Client: Which surface of the target does this minibinder cover?

Consultant: The target is a bacterial arsenate reductase family protein. The binder covers a patch of loops and neighbouring helices, rich in serines and charged side chains, with a few aromatic rings.

Client: Here is the target sequence: MQFYGYKNCSSCKSAEKFLTQKKIPYAFIDVTSTPPSAKELTRFHKISGLELKKFLNTSGEVYREMGLKDKLSSMSEAEIIKLLASNGRLIKRPLIASDDQITLGFKEEHMKVWTTK

And here is the starting binder: MSEYDKEALRRLGRQFIEAGRNMDERRARRLVMRMKRYLTPEEVEILMSIIENGQYDEDEAARYFEKRAAAR

Backbone model:
């Protein structure tokens, strides 16, 4: 189970606490230094069934600085995937991935998927 | 902004970061409402979206409030 996060992100700290308390093993990956590749993001998108826009940290500094609110409607899925892979600060944190499950951000209700088999 | 206003914003910013650390959405929203007098409507919207999306980044927030308090 891959955990893409950032150490000083409160949602990431809460998600780690949840997984640790449930004794669920994971590999922590600093999303800012080692973002998922375009291939990995394509796989995560397919597994999640979510719109790619859900993968974007729309509350983040980089999203705002790039003016993405006004640009996203003109971008293809391939362009959005390349963008996410190019700057991990654009990725909603934490991004938690297994072979068949994806979660984005932290809501305790959503984290329950990791406690089931 | 006056030095009073800059210090008030820095204090409220530190409290916002602390509220985010505890995932205390109610407190975080109250703090944003108190910060409104120092911020543009767009800046308020950004902070509210951080709360709603649970995307608290302590380093980004600290840089933001420091820069904002240093601005005129």
């Amino acid at each position: 189970m891959q955990f893409y996060g950032y150490k000083n992100c409160s949602s990431c700290k809460s998600a780690e606490k949840f997984l640790t308390q449930k004794k669920i093993p994971y590999a922590f990956i600093d999303v800012t230094s080692t973002p998922p590749s375009a291939k990995e993001l394509t796989r995560f998108h397919k597994i999640s069934g979510l719109e790619l826009k859900k993968f974007l940290n729309t509350s983040g500094e980089v999203y705002r600085e790039m003016g993405l609110k006004d640009k996203l409607s003109s971008m293809s899925e391939a362009e959005i995937i390349k963008l996410l892979a190019s700057n991990g600060r654009l990725i909603k944190r934490p991004l938690i991935a297994s072979d068949d499950q994806i979660t984005l951000g932290f809501k305790e209700e959503h984290m329950k998927v990791w406690t089931t088999k | 902004m006056s030095e009073y206003d800059k210090e008030a914003l820095r204090r409220l910013g530190r409290q916002f970061i602390e509220a985010g650390r505890n995932m205390d959405e109610r407190r975080a929203r109250r703090l944003v409402m108190r910060m409104k007098r120092y911020l543009t409507p767009e800046e308020v919207e950004i902070l509210m979206s951080i709360i709603e999306n649970g995307q608290y980044d302590e380093d980004e927030a600290a840089r933001y409030f420091e820069k904002r308090a240093a601005a005129r």

What holds them together?

Consultant: The binder's loop from Gly54 to Asp57 and the start of its fourth helix lie against the target's Tyr6, Asn8, Ser10 and Arg93. Its third helix meets the target's Ser59 and Arg64. All the structures and outcomes we discuss are computed rather than measured, so real binding may differ.

Client: What does the swap Gly54Asn do in that binder loop?

Consultant: It ranks better, and the variant becomes the working design. Glycine makes a backbone hydrogen bond to the target's Ser11, whereas asparagine bonds to the backbone of the target's Phe106. Asparagine tolerates many of the turn shapes glycine adopts, so it may preserve the loop while adding a useful polar group.

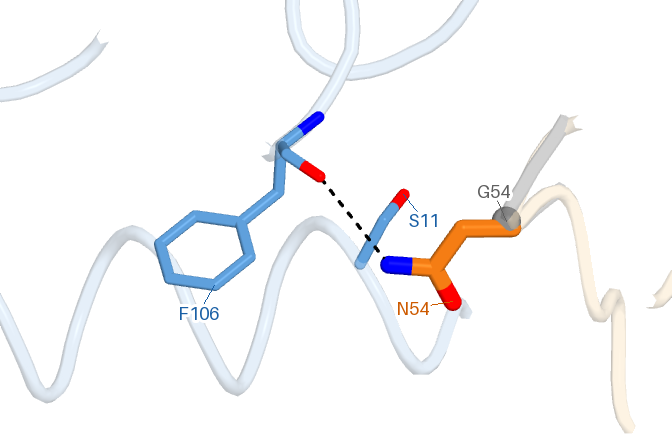
Gly54Asn is shown near the target's Ser11 and Phe106, with the old side chain gray, the new one orange and target residues blue. Only one of the repeated predictions is pictured each time, with dashes for its possible hydrogen bonds; the text counts only contacts that most of the models share.

Client: And Gly20Gln, in the binder's first helix?

Consultant: That variant ranks far worse. Gly20 only grazes the target's Ser10, and with glutamine there is no reliable predicted complex. There may be too little room for a side chain.

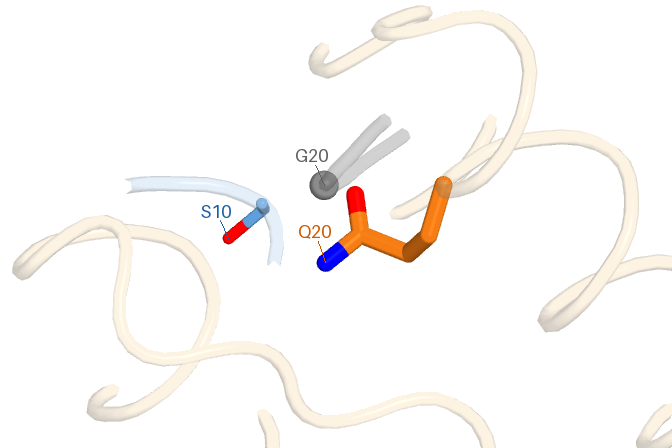
Gly20Gln is shown beside the target's Ser10.

Client: What about Tyr56Trp in the binder loop?

Consultant: It ranks worse. Like tyrosine, tryptophan rests against the target's Ser10 and shares a backbone hydrogen bond with it. The binder's Asn54 even gains a hydrogen bond to the target's Ser11, and its Gln55 reaches the target's Asn57, so the contacts don't explain the decline.

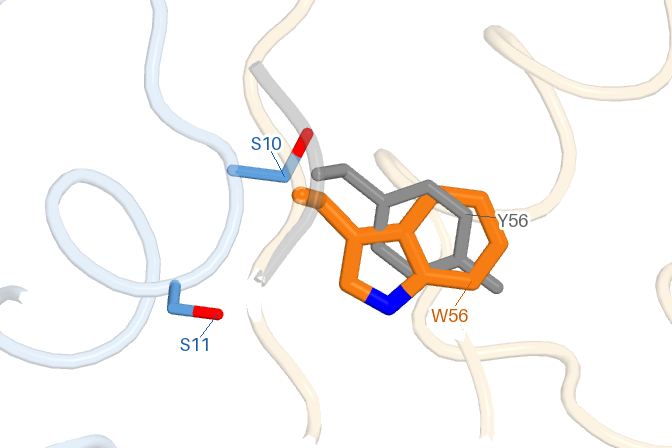
Tyr56Trp is shown with the target's Ser10 and Ser11.

Client: Suppose the same position takes a charge, with Tyr56Glu?

Consultant: The result ranks far worse, and the binder's placement becomes uncertain. Glutamate could in principle keep the backbone bond to the target's Ser10, but it has no ring to lay against that residue. Together with the tryptophan result, this suggests that both the ring and its size matter.

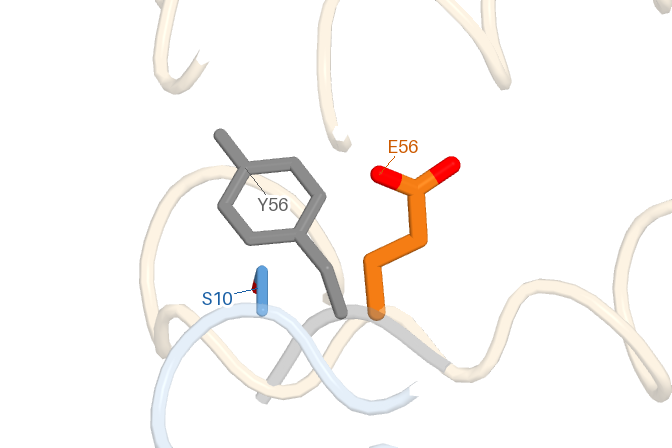
Tyr56Glu is shown next to the target's Ser10.

Client: How does Gly20Glu fare in the binder's first helix?

Consultant: It ranks far worse. Glycine's light touch on the target's Ser10 gives way to a complex that cannot be modelled with confidence. Neutral glutamine does the same, so bulk is a likelier cause than charge.

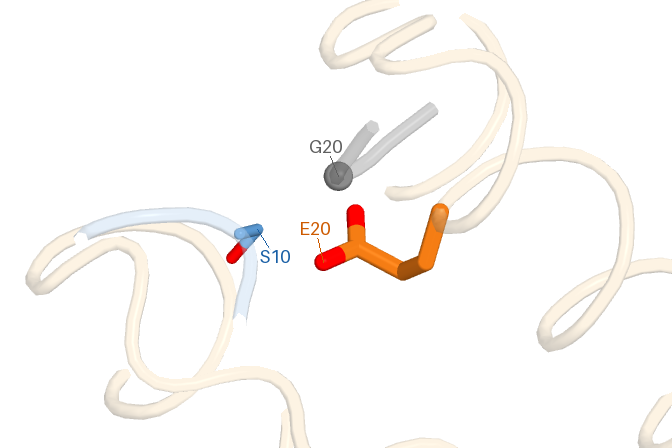
Gly20Glu is shown alongside the target's Ser10.

Client: What happens with Gln55Phe in the binder loop?

Consultant: This variant ranks far worse and has no dependable pose. Glutamine lies against the target's Lys92 and hydrogen bonds to the backbone of its Arg93. A phenyl ring cannot make that bond, and it may also be too broad for the space.

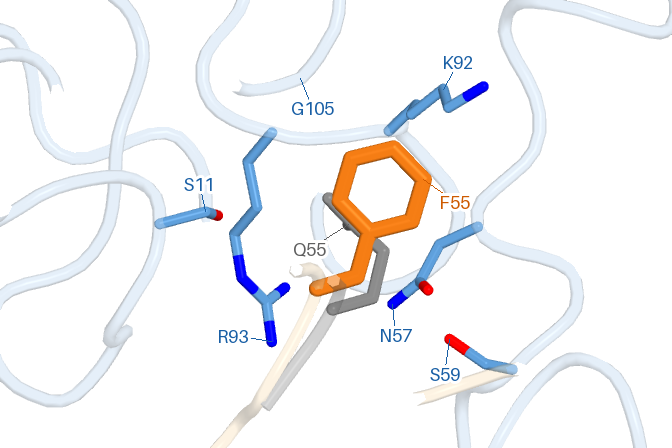
Gln55Phe is shown among the target's Ser11, Asn57, Ser59, Lys92, Arg93 and Gly105.

Client: And Glu58Ile, at the start of the binder's fourth helix?

Consultant: It ranks far worse, with no trustworthy arrangement of the chains. Glutamate nestles against the target's Asn8, shares a backbone hydrogen bond with it and forms a salt bridge with the target's Lys13. Isoleucine removes the charge, and its branching close to the backbone could disturb the hydrogen bond too.

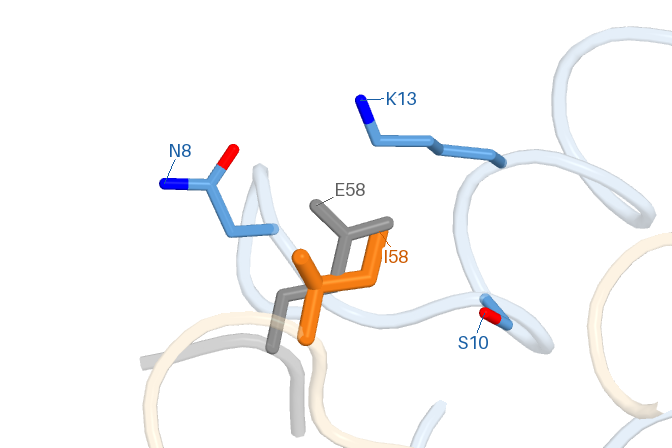
Glu58Ile is shown with the target's Asn8, Ser10 and Lys13.

Client: Further along that binder helix, what does Tyr64Phe do?

Consultant: It ranks far better and joins Asn54 in the working design. Neither ring makes steady contact with the target, but the binder's Glu60 gains a salt bridge with the target's Arg89. Removing the hydroxyl may let the helix settle differently, so the benefit is probably indirect.

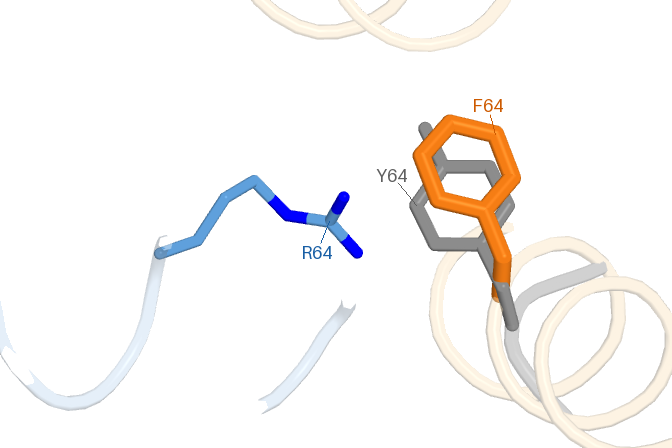
The binder's Tyr64Phe is shown with the target's Arg64.

Client: How about Met23Phe, in the loop after the binder's first helix?

Consultant: That one ranks worse. In the working design, methionine leans on the target's Phe106, while phenylalanine sits against the target's Ser10 and Ser14 instead. Trading a hydrophobic partner for small polar ones is plausibly a poor exchange.

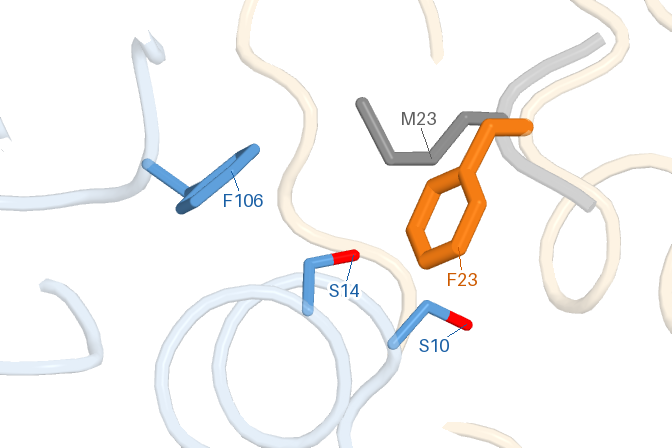
Met23Phe is shown with the target's Ser10, Ser14 and Phe106.

Client: What if the binder gets a positive charge through Gly20Lys?

Consultant: The variant ranks far worse. Where glycine just brushes the target's Ser10, lysine leaves the binder without a convincing placement. Neutral, negative and positive side chains all fare alike here, which points toward crowding.

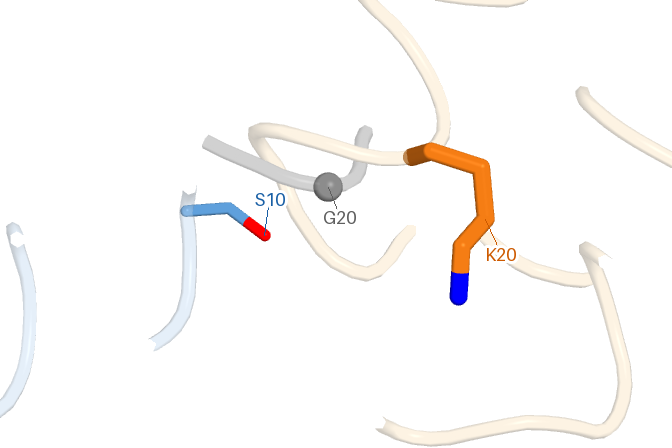
Gly20Lys is shown near the target's Ser10.

Client: And Glu60Asp, in the binder's fourth helix?

Consultant: It ranks far worse. Glutamate packs against the target's Glu61 and hydrogen bonds to its backbone. The shorter aspartate loses these contacts yet stays near that residue's like charge, while keeping the salt bridge to the target's Arg89. The binder's Asp59 also stops packing against the target's Tyr6. A new salt bridge from the binder's Lys67 to the target's Glu61 apparently cannot compensate, so reach seems to matter as well as charge.

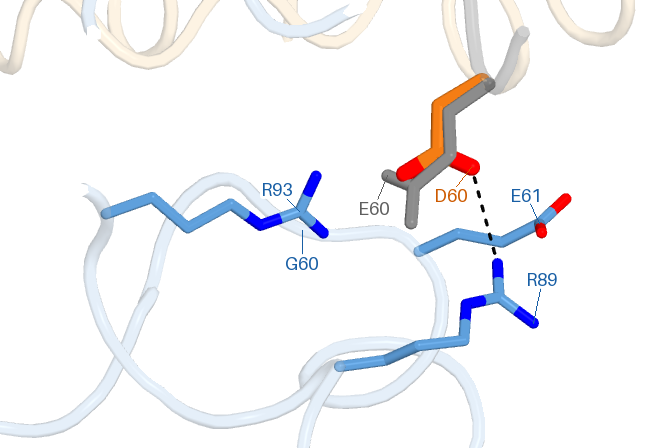
Glu60Asp is shown with the target's Gly60, Glu61, Arg89 and Arg93.

Client: What comes of Arg21Ser in the binder's first helix?

Consultant: It ranks about the same, so the working design keeps arginine. The swap removes a positive charge near the target's Lys13 and adds a hydrogen bond to the target's Ser10. Both sound helpful, but contacts exposed to water often contribute little, which may be the case here.

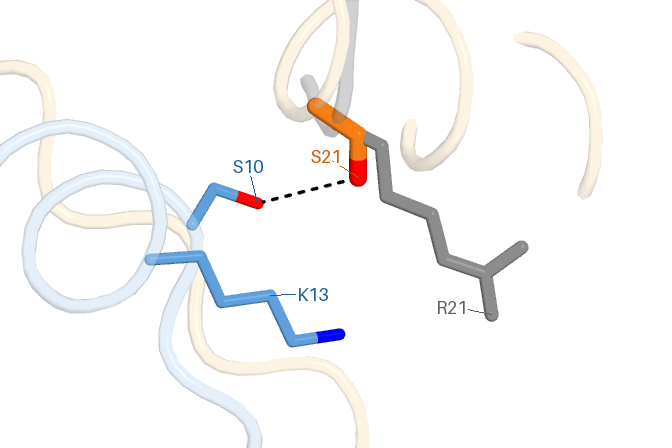
Arg21Ser is shown with the target's Ser10 and Lys13.

Client: Next door on the binder, what about Gly20Ala?

Consultant: Alanine ranks far worse, again without a credible pose. It ordinarily suits a helix better than glycine does, yet even a methyl group is not tolerated. Since glycine hardly contacts the target's Ser10, its value probably lies in leaving space, either at the interface or inside the binder's own fold.

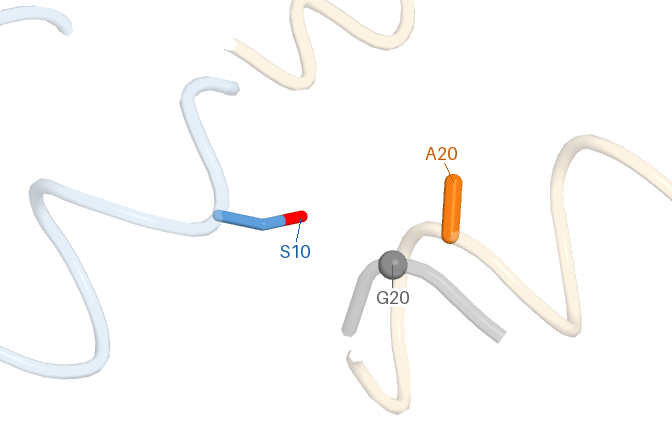
Gly20Ala is shown beside the target's Ser10.

Client: How does Ile50Leu do in the binder's third helix?

Consultant: It ranks far worse. Isoleucine only skims the target's Ser59, whereas leucine packs against it. The binder's Asn54, Gln55 and Asp57 gain contacts with the target's Ser11, Arg93 and Arg89 respectively, while its Met23 loses the target's Phe106. The altered branching may shift how the binder sits, though these contacts don't account for so large a drop.

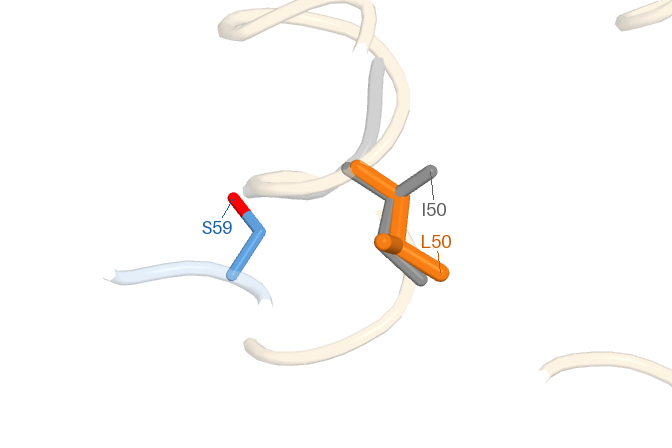
Ile50Leu is shown next to the target's Ser59.

Client: And Gln55Leu, back in the binder loop?

Consultant: This ranks far worse, and the predicted complex is unreliable. Glutamine now fits against the target's Asn57 and Lys92 while bonding to the backbone of its Arg93. Leucine is similar in size but, like phenylalanine, has no polar tip, which suggests the hydrogen bond is important.

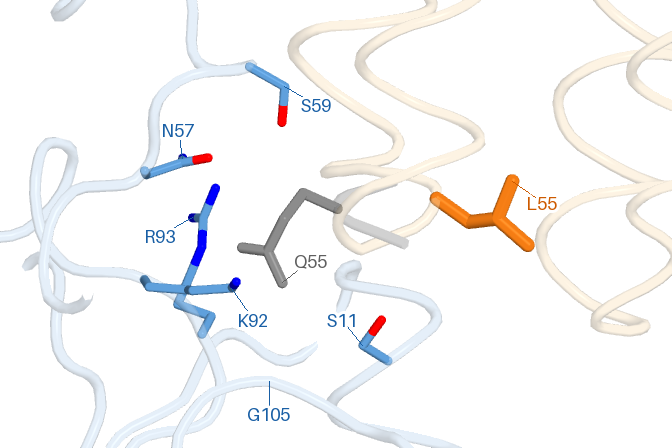
Gln55Leu is shown among the target's Ser11, Asn57, Ser59, Lys92, Arg93 and Gly105.

Client: What does Asp57Pro do in the same binder loop?

Consultant: It ranks far worse and yields no well-defined pose. Aspartate sits against the target's Tyr6 and Arg93, forming a salt bridge with the arginine. Proline both removes the charge and constrains the backbone, and either could be responsible.

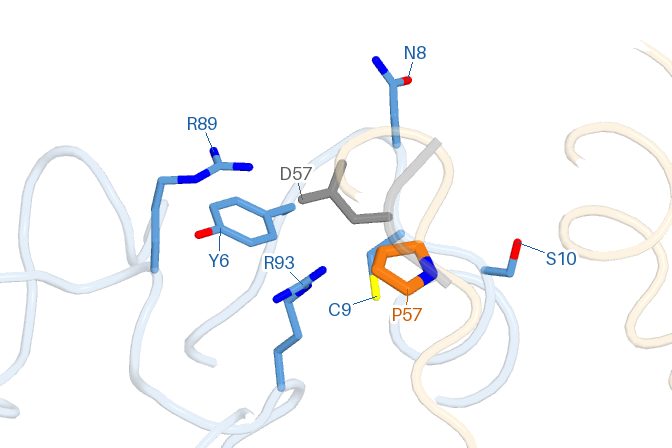
Asp57Pro is shown with the target's Tyr6, Asn8, Cys9, Ser10, Arg89 and Arg93.

Client: Which design comes out best overall?

Consultant: The one carrying Gly54Asn and Tyr64Phe. It ranks far better than the start, and its interface is predicted with confidence.

Its sequence is: MSEYDKEALRRLGRQFIEAGRNMDERRARRLVMRMKRYLTPEEVEILMSIIENNQYDEDEAARFFEKRAAAR

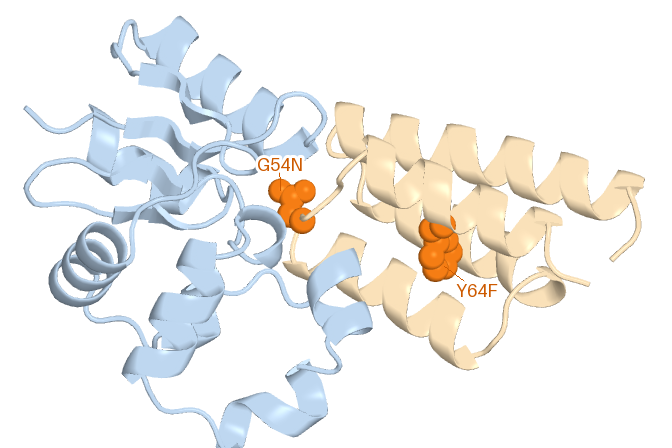
The whole final complex is shown with the target pale blue, the binder pale orange and the side chains that differ from the start as orange spheres.

Client: So what does this target want from a binder?

Consultant: The predictions favor a closely fitted, mostly polar stretch from binder position 54 to 60. That means asparagine at 54 and glutamine at 55 to bond with the target's backbone, and tyrosine at 56 against the target's Ser10. It also means aspartate at 57 facing the target's Arg93, and glutamates at 58 and 60 reaching its Lys13 and Arg89. The binder's Asp59 bonds to the target's Tyr6 and Asn8, and its Ser49 and Asn53 to the target's Ser59, though no variant tests those positions.

Around that stretch, the predictions favor a binder with glycine at 20, methionine at 23, isoleucine at 50 and phenylalanine at 64. They weigh against adding a side chain at 20, hydrophobic swaps at 55 or 58, a larger ring or an acid at 56, proline at 57 and a shorter acid at 60.